The target is a four-helix bundle copper-binding protein from Verrucomicrobiota.

Target sequence: MWPPKFSDCIEACNTARRRCERLVTTALAQPDVNVVAATIAIARDCSRIATLTTQLLERGSKYAYPLCDLCAHACEELAKACDKHADIEAFSRCGEACRKCAQECGKLAKMKKPAKR

Starting minibinder sequence: SDSEDMDAVLDEAFDFLEALVNGDSDARDALESALEKLRKLAAENGGDGSDLIAFFIAVVEAVLEFDDDDD

Here is the predicted structure of the unmutated complex.
């Protein structure tokens, strides 16, 4: 049985990854892809980062903590980008999942190695 | 052309990071070389670079410190 704190983060990362994939598909179908191109790029990066992060968390790797830090940052950037297109439901849903993912990853990133002290 | 070079180096760096965290210690030197390329390309692009790339570099540097400290 996984520790509760890891389970919440793994679930949040998996949800964010799926929403990133749905976002990319929806964005490519927009009438003017150029308007959402930057969001597509961030979403692809987030999906790859979240995938690696969940693998490291499931193994209990020491590298999970710095990868959580990267994942939280990427998800925060994607959530901000999604807000610019919140009228598109797939973007709004992705932004919500990314904020949850950033919160859970941020908690883990700080628990094992305090930044100062 | 430059953006393709940046994307290719970033993909390479992520591949080596993935290999290193999966236990391939031989990937360390390749990752460090890819990071140097990323730093140079980011500096040459003059502020139009992604904030995520700068953060990626900082996180990979932290990963390299973990690997060094354990052994």
């Amino acid at each position: 049985m996984w520790p509760p704190k890891f389970s919440d983060c793994i679930e949040a990362c998996n949800t964010a990854r799926r929403r990133c994939e749905r976002l990319v598909t929806t964005a490519l179908a927009q009438p003017d892809v150029n308007v959402v191109a930057a969001t597509i790029a961030i979403a692809r990066d987030c999906s790859r980062i979240a995938t690696l992060t969940t693998q490291l968390l499931e193994r209990g790797s020491k590298y999970a903590y710095p990868l959580c830090d990267l994942c939280a940052h990427a998800c925060e950037e994607l959530a901000k980008a999604c807000d610019k297109h919140a009228d598109i439901e797939a973007f709004s849903r992705c932004g919500e999942a990314c904020r949850k993912c950033a919160q859970e990853c941020g908690k883990l990133a700080k628990m094992k190695k305090p930044a100062k002290r | 052309s430059d953006s393709e070079d940046m994307d290719a180096v970033l993909d390479e760096a992520f591949d080596f990071l993935e290999a290193l965290v999966n236990g391939d210690s031989d990937a360390r030197d390749a990752l460090e070389s890819a990071l140097e390329k990323l730093r140079k390309l980011a500096a040459e692009n003059g502020g139009d670079g992604s904030d995520l790339i700068a953060f990626f570099i900082a996180v990979v540097e932290a990963v390299l410190e973990f690997d060094d400290d354990d052994d």

All structures here were modeled, so every effect on binding is a prediction rather than a measurement.

## Mutant 1

The starting design served as the reference. The first mutant had serine in place of Asp15, leucine in place of Phe56, glutamate in place of Val59 and tyrosine in place of Glu65. Asp15 had formed a salt bridge with target Arg48, Phe56 and Val59 had packed against target Leu70, and Val59 had also met target Pro66. Glu65 had no steady contact.

Predicted binding was greatly reduced, and no reliable complex emerged. A charge placed against nonpolar Pro66 and Leu70 was a plausible cause, though the four changes could not be separated.

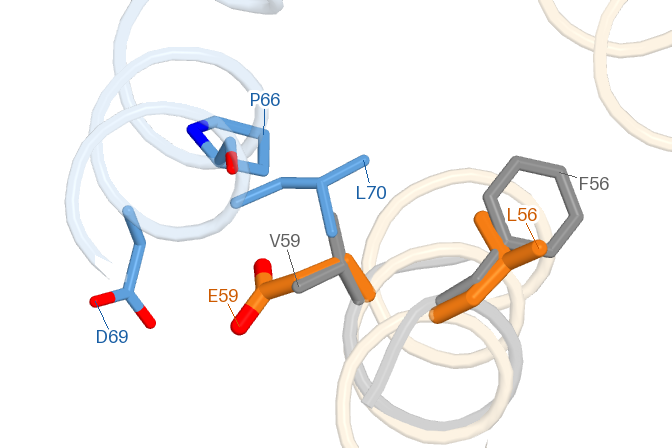
Glutamate in place of Val59 and leucine in place of Phe56 near target Pro66, Asp69 and Leu70, with old side chains gray, new ones orange and target residues blue. Only one of the repeated predictions is pictured each time, with dashes for its possible hydrogen bonds; the discussion ignores those that don't recur across predictions.

## Mutant 2

This mutant carried arginine in place of Glu18 and methionine in place of Phe55. Glu18 had paired with target Arg48 and touched target Leu52, while Phe55 had rested on target Asp69, Leu70 and His73.

It scored below the reference. Arg18 still touched target Leu52 but brought a positive charge close to Arg48, and Met55 reached only His73. Turning an attraction into a repulsion was the likelier cost.

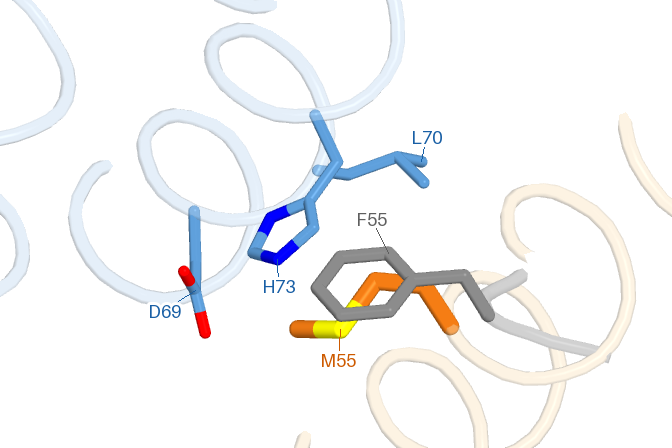
Methionine in place of Phe55, with target Asp69, Leu70 and His73.

## Mutant 3

The only change was phenylalanine in place of Val63, a helix 3 residue that had packed against target Tyr63 and Pro66.

Predicted binding was reduced. The ring kept both partners, but helix 1 contacts shifted: binder Phe14 and Val21 lost target Leu52, binder Leu17 gained it, and Glu18 lost its salt bridge to target Arg48. The bulky ring may have altered how the whole binder sat.

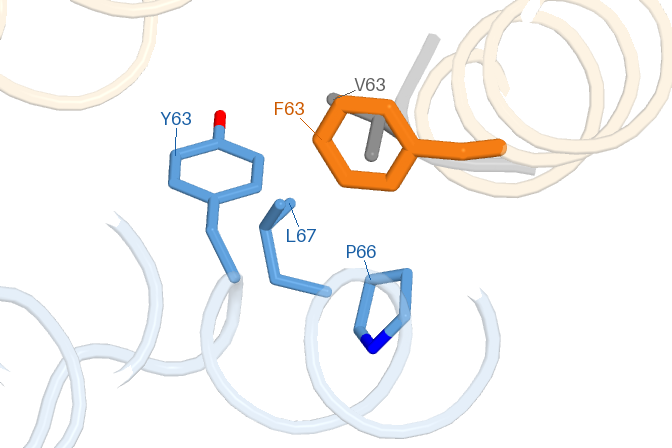
Phenylalanine in place of Val63, with target Tyr63, Pro66 and Leu67.

## Mutant 4

Glutamine was introduced in place of both Val21 and Phe55. Val21, on helix 1, had nestled against target Leu52, Leu56 and Tyr63, and Phe55 had covered target Asp69, Leu70 and His73.

The mutant scored far below the reference and could not be placed confidently on the target. A polar amide probably suited the hydrophobic patch around Val21 poorly, although neither change was tested alone.

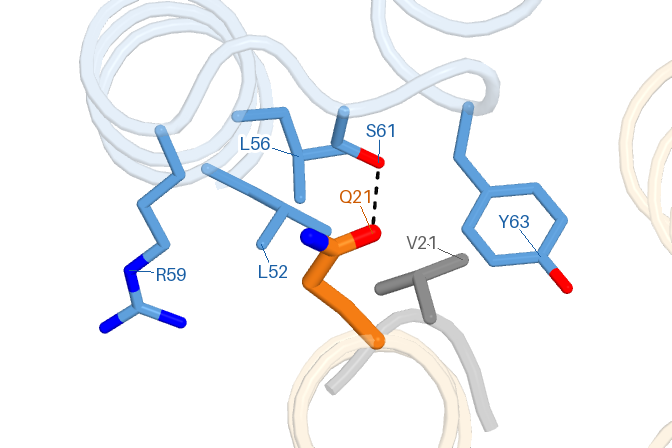
Glutamine in place of Val21, with target Leu52, Leu56, Arg59, Ser61 and Tyr63.

## Mutant 5

Here the binder had aspartate in place of Phe14 and phenylalanine in place of its own Leu52. Phe14 had lain against target Arg48, Ile49 and Leu52, and the binder's leucine against target Asp45 and Ala74.

Predicted binding was sharply reduced, leaving the binder's position uncertain. Aspartate could in principle pair with Arg48, but was unlikely to replace a ring covering two hydrophobic side chains. Extra bulk at position 52 may also have contributed.

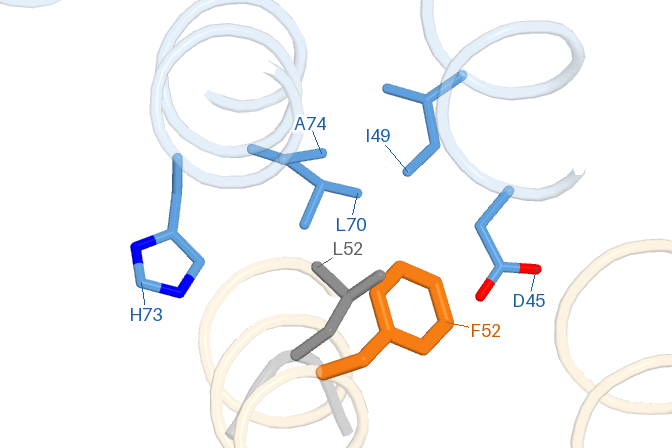
Phenylalanine in place of binder Leu52, laid onto the earlier design's pose, with target Asp45, Ile49, Leu70, His73 and Ala74.

## Mutant 6

A single change put lysine in place of Phe14, the ring that had spanned target Arg48, Ile49 and Leu52.

This mutant scored far below the reference, with no dependable model of the complex. One change at this position was therefore enough to undo the predicted interface. Lysine presumably sacrificed hydrophobic packing while adding a like charge beside Arg48.

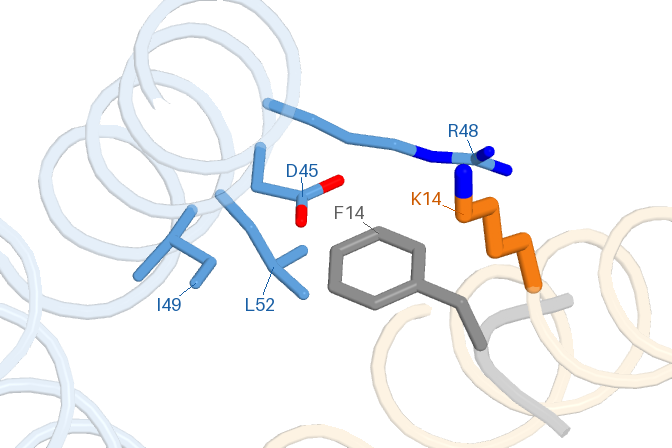
Lysine in place of Phe14, with target Asp45, Arg48, Ile49 and Leu52.

## Mutant 7

Four changes came together: leucine in place of Val21, tryptophan in place of Phe55, asparagine in place of Phe56 and tyrosine in place of Phe66. Val21 had touched target Leu52, Leu56 and Tyr63, and Phe55 and Phe56 had shared target Leu70. Phe66 had packed against target Lys62, Tyr63 and Pro66, with a backbone hydrogen bond to Lys62.

Predicted binding was greatly reduced, and the modeling settled on no clear arrangement. Crowding by larger side chains and a polar asparagine against Leu70 were both possible explanations.

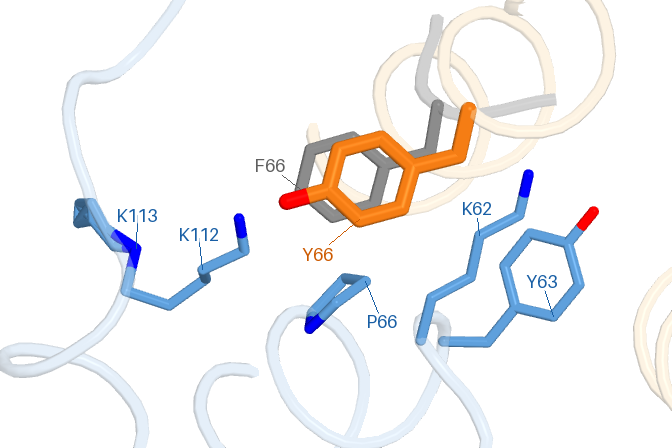
Tyrosine in place of Phe66, with target Lys62, Tyr63, Pro66, Lys112 and Lys113.

## Mutant 8

This mutant had glutamine in place of Glu65, a helix 3 residue with no consistent partner on the target.

Predicted binding was essentially unchanged, and the reference was retained. Gln65 likewise found no partner, and the loss of contact between binder Phe14 and target Leu52 carried no evident penalty. The charge at position 65 appeared to matter little.

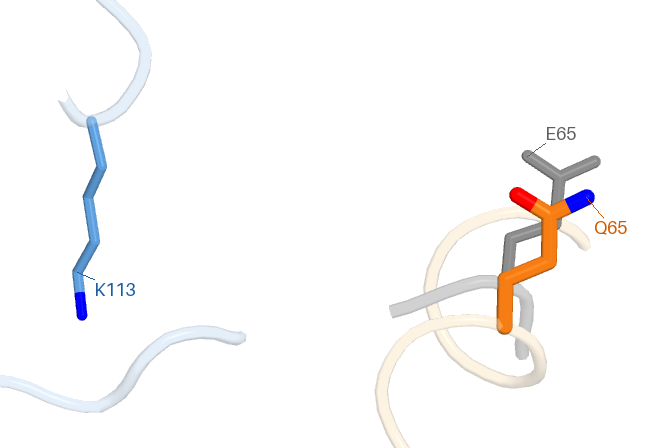
Glutamine in place of Glu65, with target Lys113.

## Mutant 9

The changes were tryptophan in place of Phe14 and glutamine in place of Asp70. Phe14 had packed against target Arg48, Ile49 and Leu52, and Asp70 had formed a salt bridge with target Lys62.

The pair scored below the reference. Trp14 kept all three partners, whereas Gln70 made no lasting contact. An unfavorable approach of binder Asp51 to target Glu77 also disappeared. The missing salt bridge was the most visible cost, but the larger ring may have shared the blame.

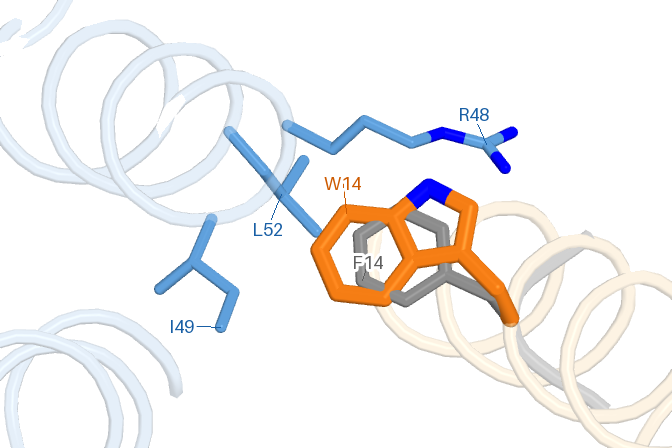
Tryptophan in place of Phe14, with target Arg48, Ile49 and Leu52.

## Mutant 10

This mutant combined isoleucine in place of Asn22, glutamate in place of Val59, and glutamine in place of both Phe55 and Phe66. Asn22 had hydrogen-bonded to target Arg59. The other three had lined helix 3, facing target residues from Lys62 to His73.

Predicted binding was severely reduced, and no trustworthy complex was obtained. Much of the helix's hydrophobic face had become polar, probably leaving target Pro66 and Leu70 without suitable partners.

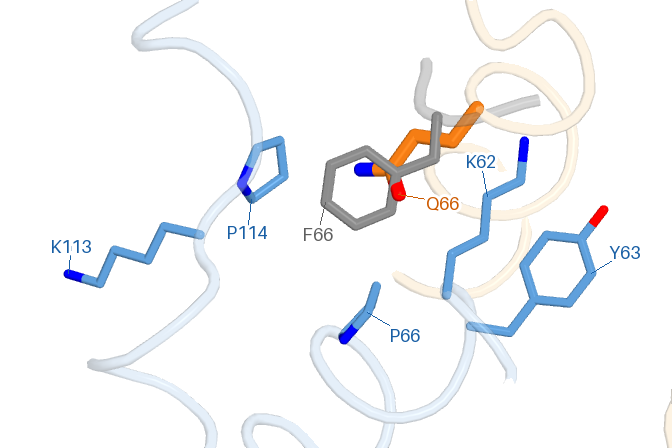
Glutamine in place of Phe66, with target Lys62, Tyr63, Pro66, Lys113 and Pro114.

## Mutant 11

The binder received glutamate in place of Phe14, tyrosine in place of both Val21 and Phe55, and glutamine in place of Asp67. Phe14 and Val21 had shared target Leu52, Phe55 had met target Asp69, Leu70 and His73, and Asp67 had hydrogen-bonded to target Tyr63.

It scored far below the reference, and its placement was unresolved. As in mutants 5 and 6, a charge had replaced Phe14, which might alone have explained the result.

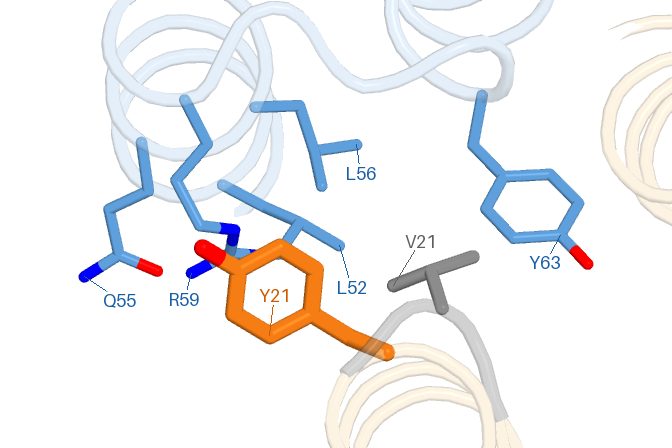
Tyrosine in place of Val21, laid onto the earlier design's pose, with target Leu52, Gln55, Leu56, Arg59 and Tyr63.

## Mutant 12

The sole change was alanine in place of Phe55, whose ring had lain across target Asp69, Leu70 and His73.

Predicted binding was improved, and this mutant became the reference. Ala55 touched only His73, so the contacts did not explain the gain. The ring may have fitted awkwardly on this partly polar surface, and alanine also favors helix formation. Earlier losses involving position 55 had all included other changes.

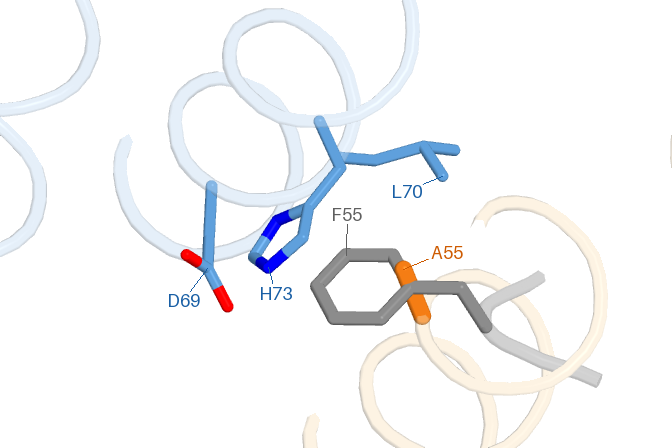
Alanine in place of Phe55, with target Asp69, Leu70 and His73.

## Mutant 13

On the Ala55 background came phenylalanine in place of Leu10 and methionine in place of Phe66. Leu10 had made no steady contact, while Phe66 had rested against target Lys62, Tyr63 and Pro66.

The mutant scored above the reference, and both changes were carried forward. Phe10 reached target Asp45. Met66 kept all three partners and made a backbone hydrogen bond to Lys62, which the Ala55 reference had lacked. Added packing on helix 1 or a more flexible fit on helix 3 could have been responsible.

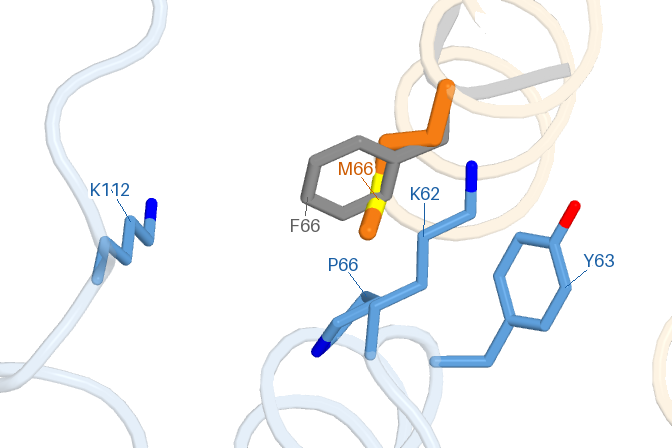
Methionine in place of Phe66, with target Lys62, Tyr63, Pro66 and Lys112.

## Mutant 14

Next came isoleucine in place of Val59 and methionine in place of Val63. Both valines had touched target Pro66, with Val59 also meeting target Leu70 and Val63 target Tyr63.

Predicted binding was about unchanged, so neither was kept. Ile59 added target Asp69, Met63 added target Leu67, and binder Asp67 engaged target Lys62 and Tyr63, but binder Met66 lost Pro66. The surface seemed to accept somewhat larger aliphatic side chains without rewarding them.

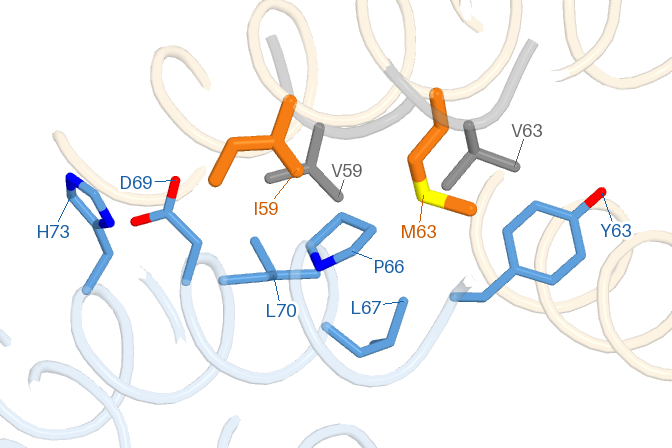
Isoleucine in place of Val59 and methionine in place of Val63, with target Tyr63, Pro66, Leu67, Asp69, Leu70 and His73.

## Mutant 15

This mutant had serine in place of Glu18 and leucine in place of Phe56. Glu18 had formed a salt bridge with target Arg48 and touched target Leu52, and Phe56 had contacted target Leu70.

It scored about level with the reference, which stayed in place. Ser18 only grazed target Leu52, while Leu56 preserved the packing on Leu70. The salt bridge appeared dispensable, suggesting that mutant 2 had suffered more from repulsion than from losing that bridge.

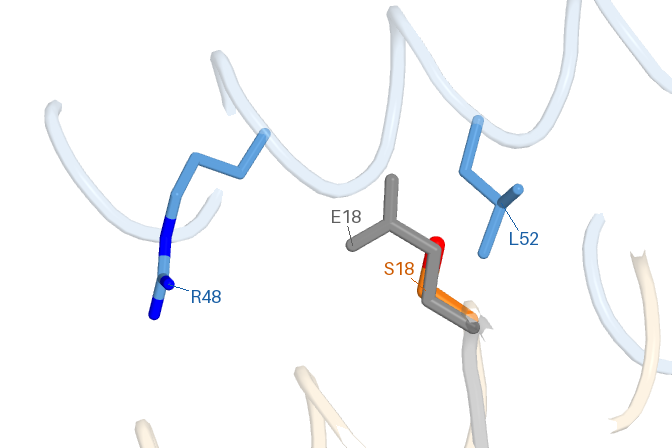
Serine in place of Glu18, with target Arg48 and Leu52.

## Mutant 16

The changes were tyrosine in place of both Asp11 and Phe56, valine in place of Asn22, and tryptophan in place of Met66. Asp11 had sat near the like charge of target Asp45, and Asn22 had hydrogen-bonded to target Arg59. Phe56 had touched target Leu70, and Met66 target Lys62, Tyr63 and Pro66.

Predicted binding was reduced. Tyr11 packed against target Arg48, Val22 merely brushed Arg59, Tyr56 kept Leu70, and Trp66 additionally reached target Lys113. However, binder Asp70 lost its salt bridge to Lys62 and binder Asp7 approached Asp45. These electrostatic costs may have outweighed the added packing.

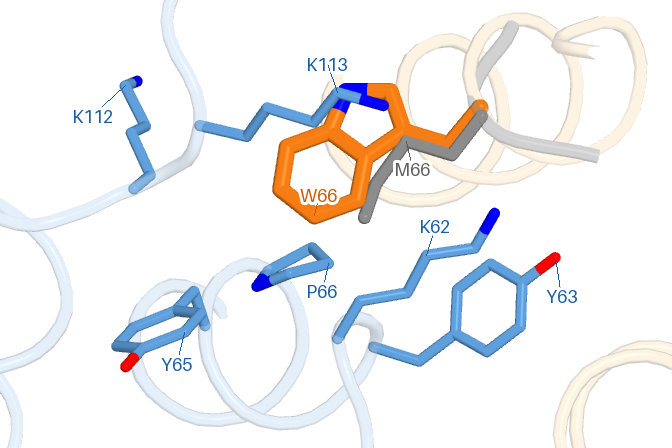
Tryptophan in place of Met66, with target Lys62, Tyr63, Tyr65, Pro66, Lys112 and Lys113.

## Mutant 17

This mutant had serine in place of Asp11, leucine in place of Phe14, and phenylalanine in place of both binder Leu52 and Met66. Asp11 had neighbored target Asp45, and Phe14 had covered target Arg48, Ile49 and Leu52. The binder's Leu52 had touched target Ala74 and made a backbone hydrogen bond to target Glu77, while Met66 had engaged target Lys62, Tyr63 and Pro66.

It scored below the reference. Phe52 spread over target Ile49, Leu70, His73 and Ala74, but Ser11 scarcely reached Arg48 and Leu14 fell short of target Leu52. Both backbone hydrogen bonds disappeared, as did the bridge from binder Asp70 to Lys62. Any of these losses could have contributed.

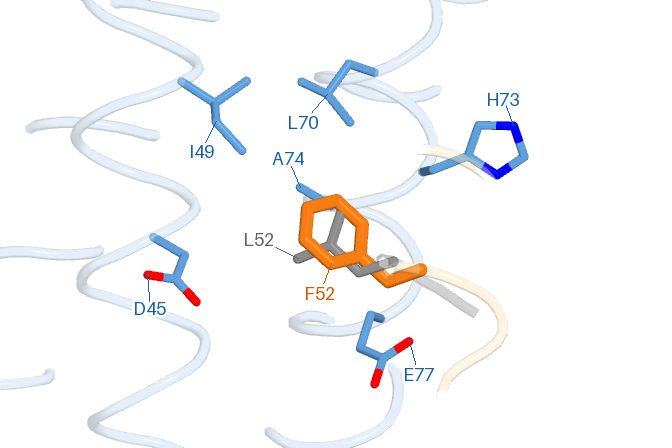
Phenylalanine in place of binder Leu52, with target Asp45, Ile49, Leu70, His73, Ala74 and Glu77.

## Mutant 18

The binder received isoleucine in place of Met6, leucine in place of Asn22, arginine in place of Lys40 and threonine in place of Ala62. Only Asn22 had made a steady contact, its hydrogen bond to target Arg59.

Predicted binding was improved, and all four changes were kept. Leu22 packed against target Leu52, Thr62 lightly touched target Pro66, and Ile6 and Arg40 found no regular partner. Extending the hydrophobic contact at position 22 was a plausible reason, though that change was not isolated.

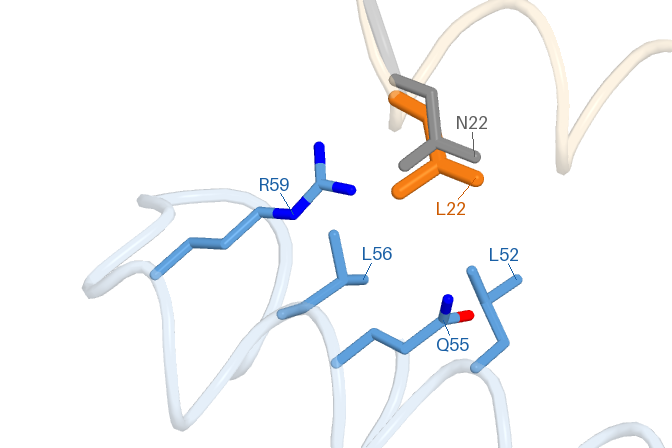
Leucine in place of Asn22, with target Leu52, Gln55, Leu56 and Arg59.

## The resulting design

Mutant 18 was the best overall and scored far above the starting design, with a confidently modeled interface. It carried Ile6, Phe10, Leu22, Arg40, Ala55, Thr62 and Met66.

Final sequence: SDSEDIDAVFDEAFDFLEALVLGDSDARDALESALEKLRRLAAENGGDGSDLIAAFIAVVETVLEMDDDDD

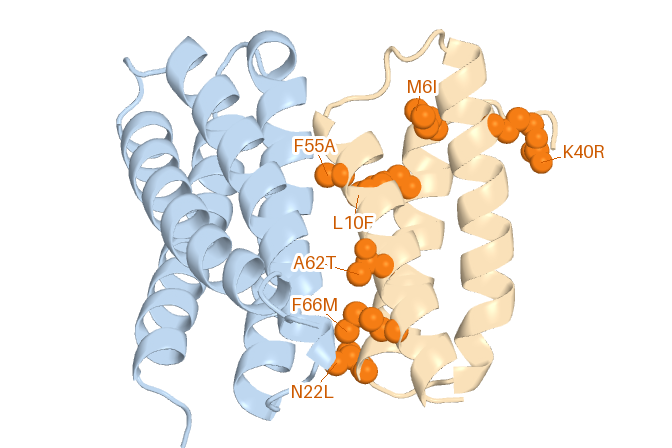
The final complex, with the target pale blue, the binder pale orange and side chains that differ from the start shown as orange spheres.

## What the target asked of a binder

The predictions favored two largely hydrophobic helical faces. On binder helix 1, Phe14, Val21 and Leu22 covered target Ile49, Leu52, Leu56 and Tyr63, with the clearest evidence for keeping Phe14. On binder helix 3, Phe56, Val59, Val63 and Met66 covered target Tyr63, Pro66 and Leu70, while the binder's Leu52 met target Ile49 and Ala74. Modest aliphatic alternatives were tolerated at positions 56, 59 and 63, and small alanine was preferred to phenylalanine at 55.

Around this core, the models favored acidic partners for the target's basic residues: Asp15 and Glu18 for Arg48, although Glu18 appeared replaceable by serine, and Asp70 for Lys62. Every mutant reported to lose the Asp70 bridge scored lower, though always with several changes present.

The predictions argued against a charge at binder position 14 and a phenylalanine at 63. Less directly, they disfavored a positive charge facing target Arg48 and polar side chains at binder positions 21, 56 and 59. Additional contacts alone did not reliably improve predicted binding.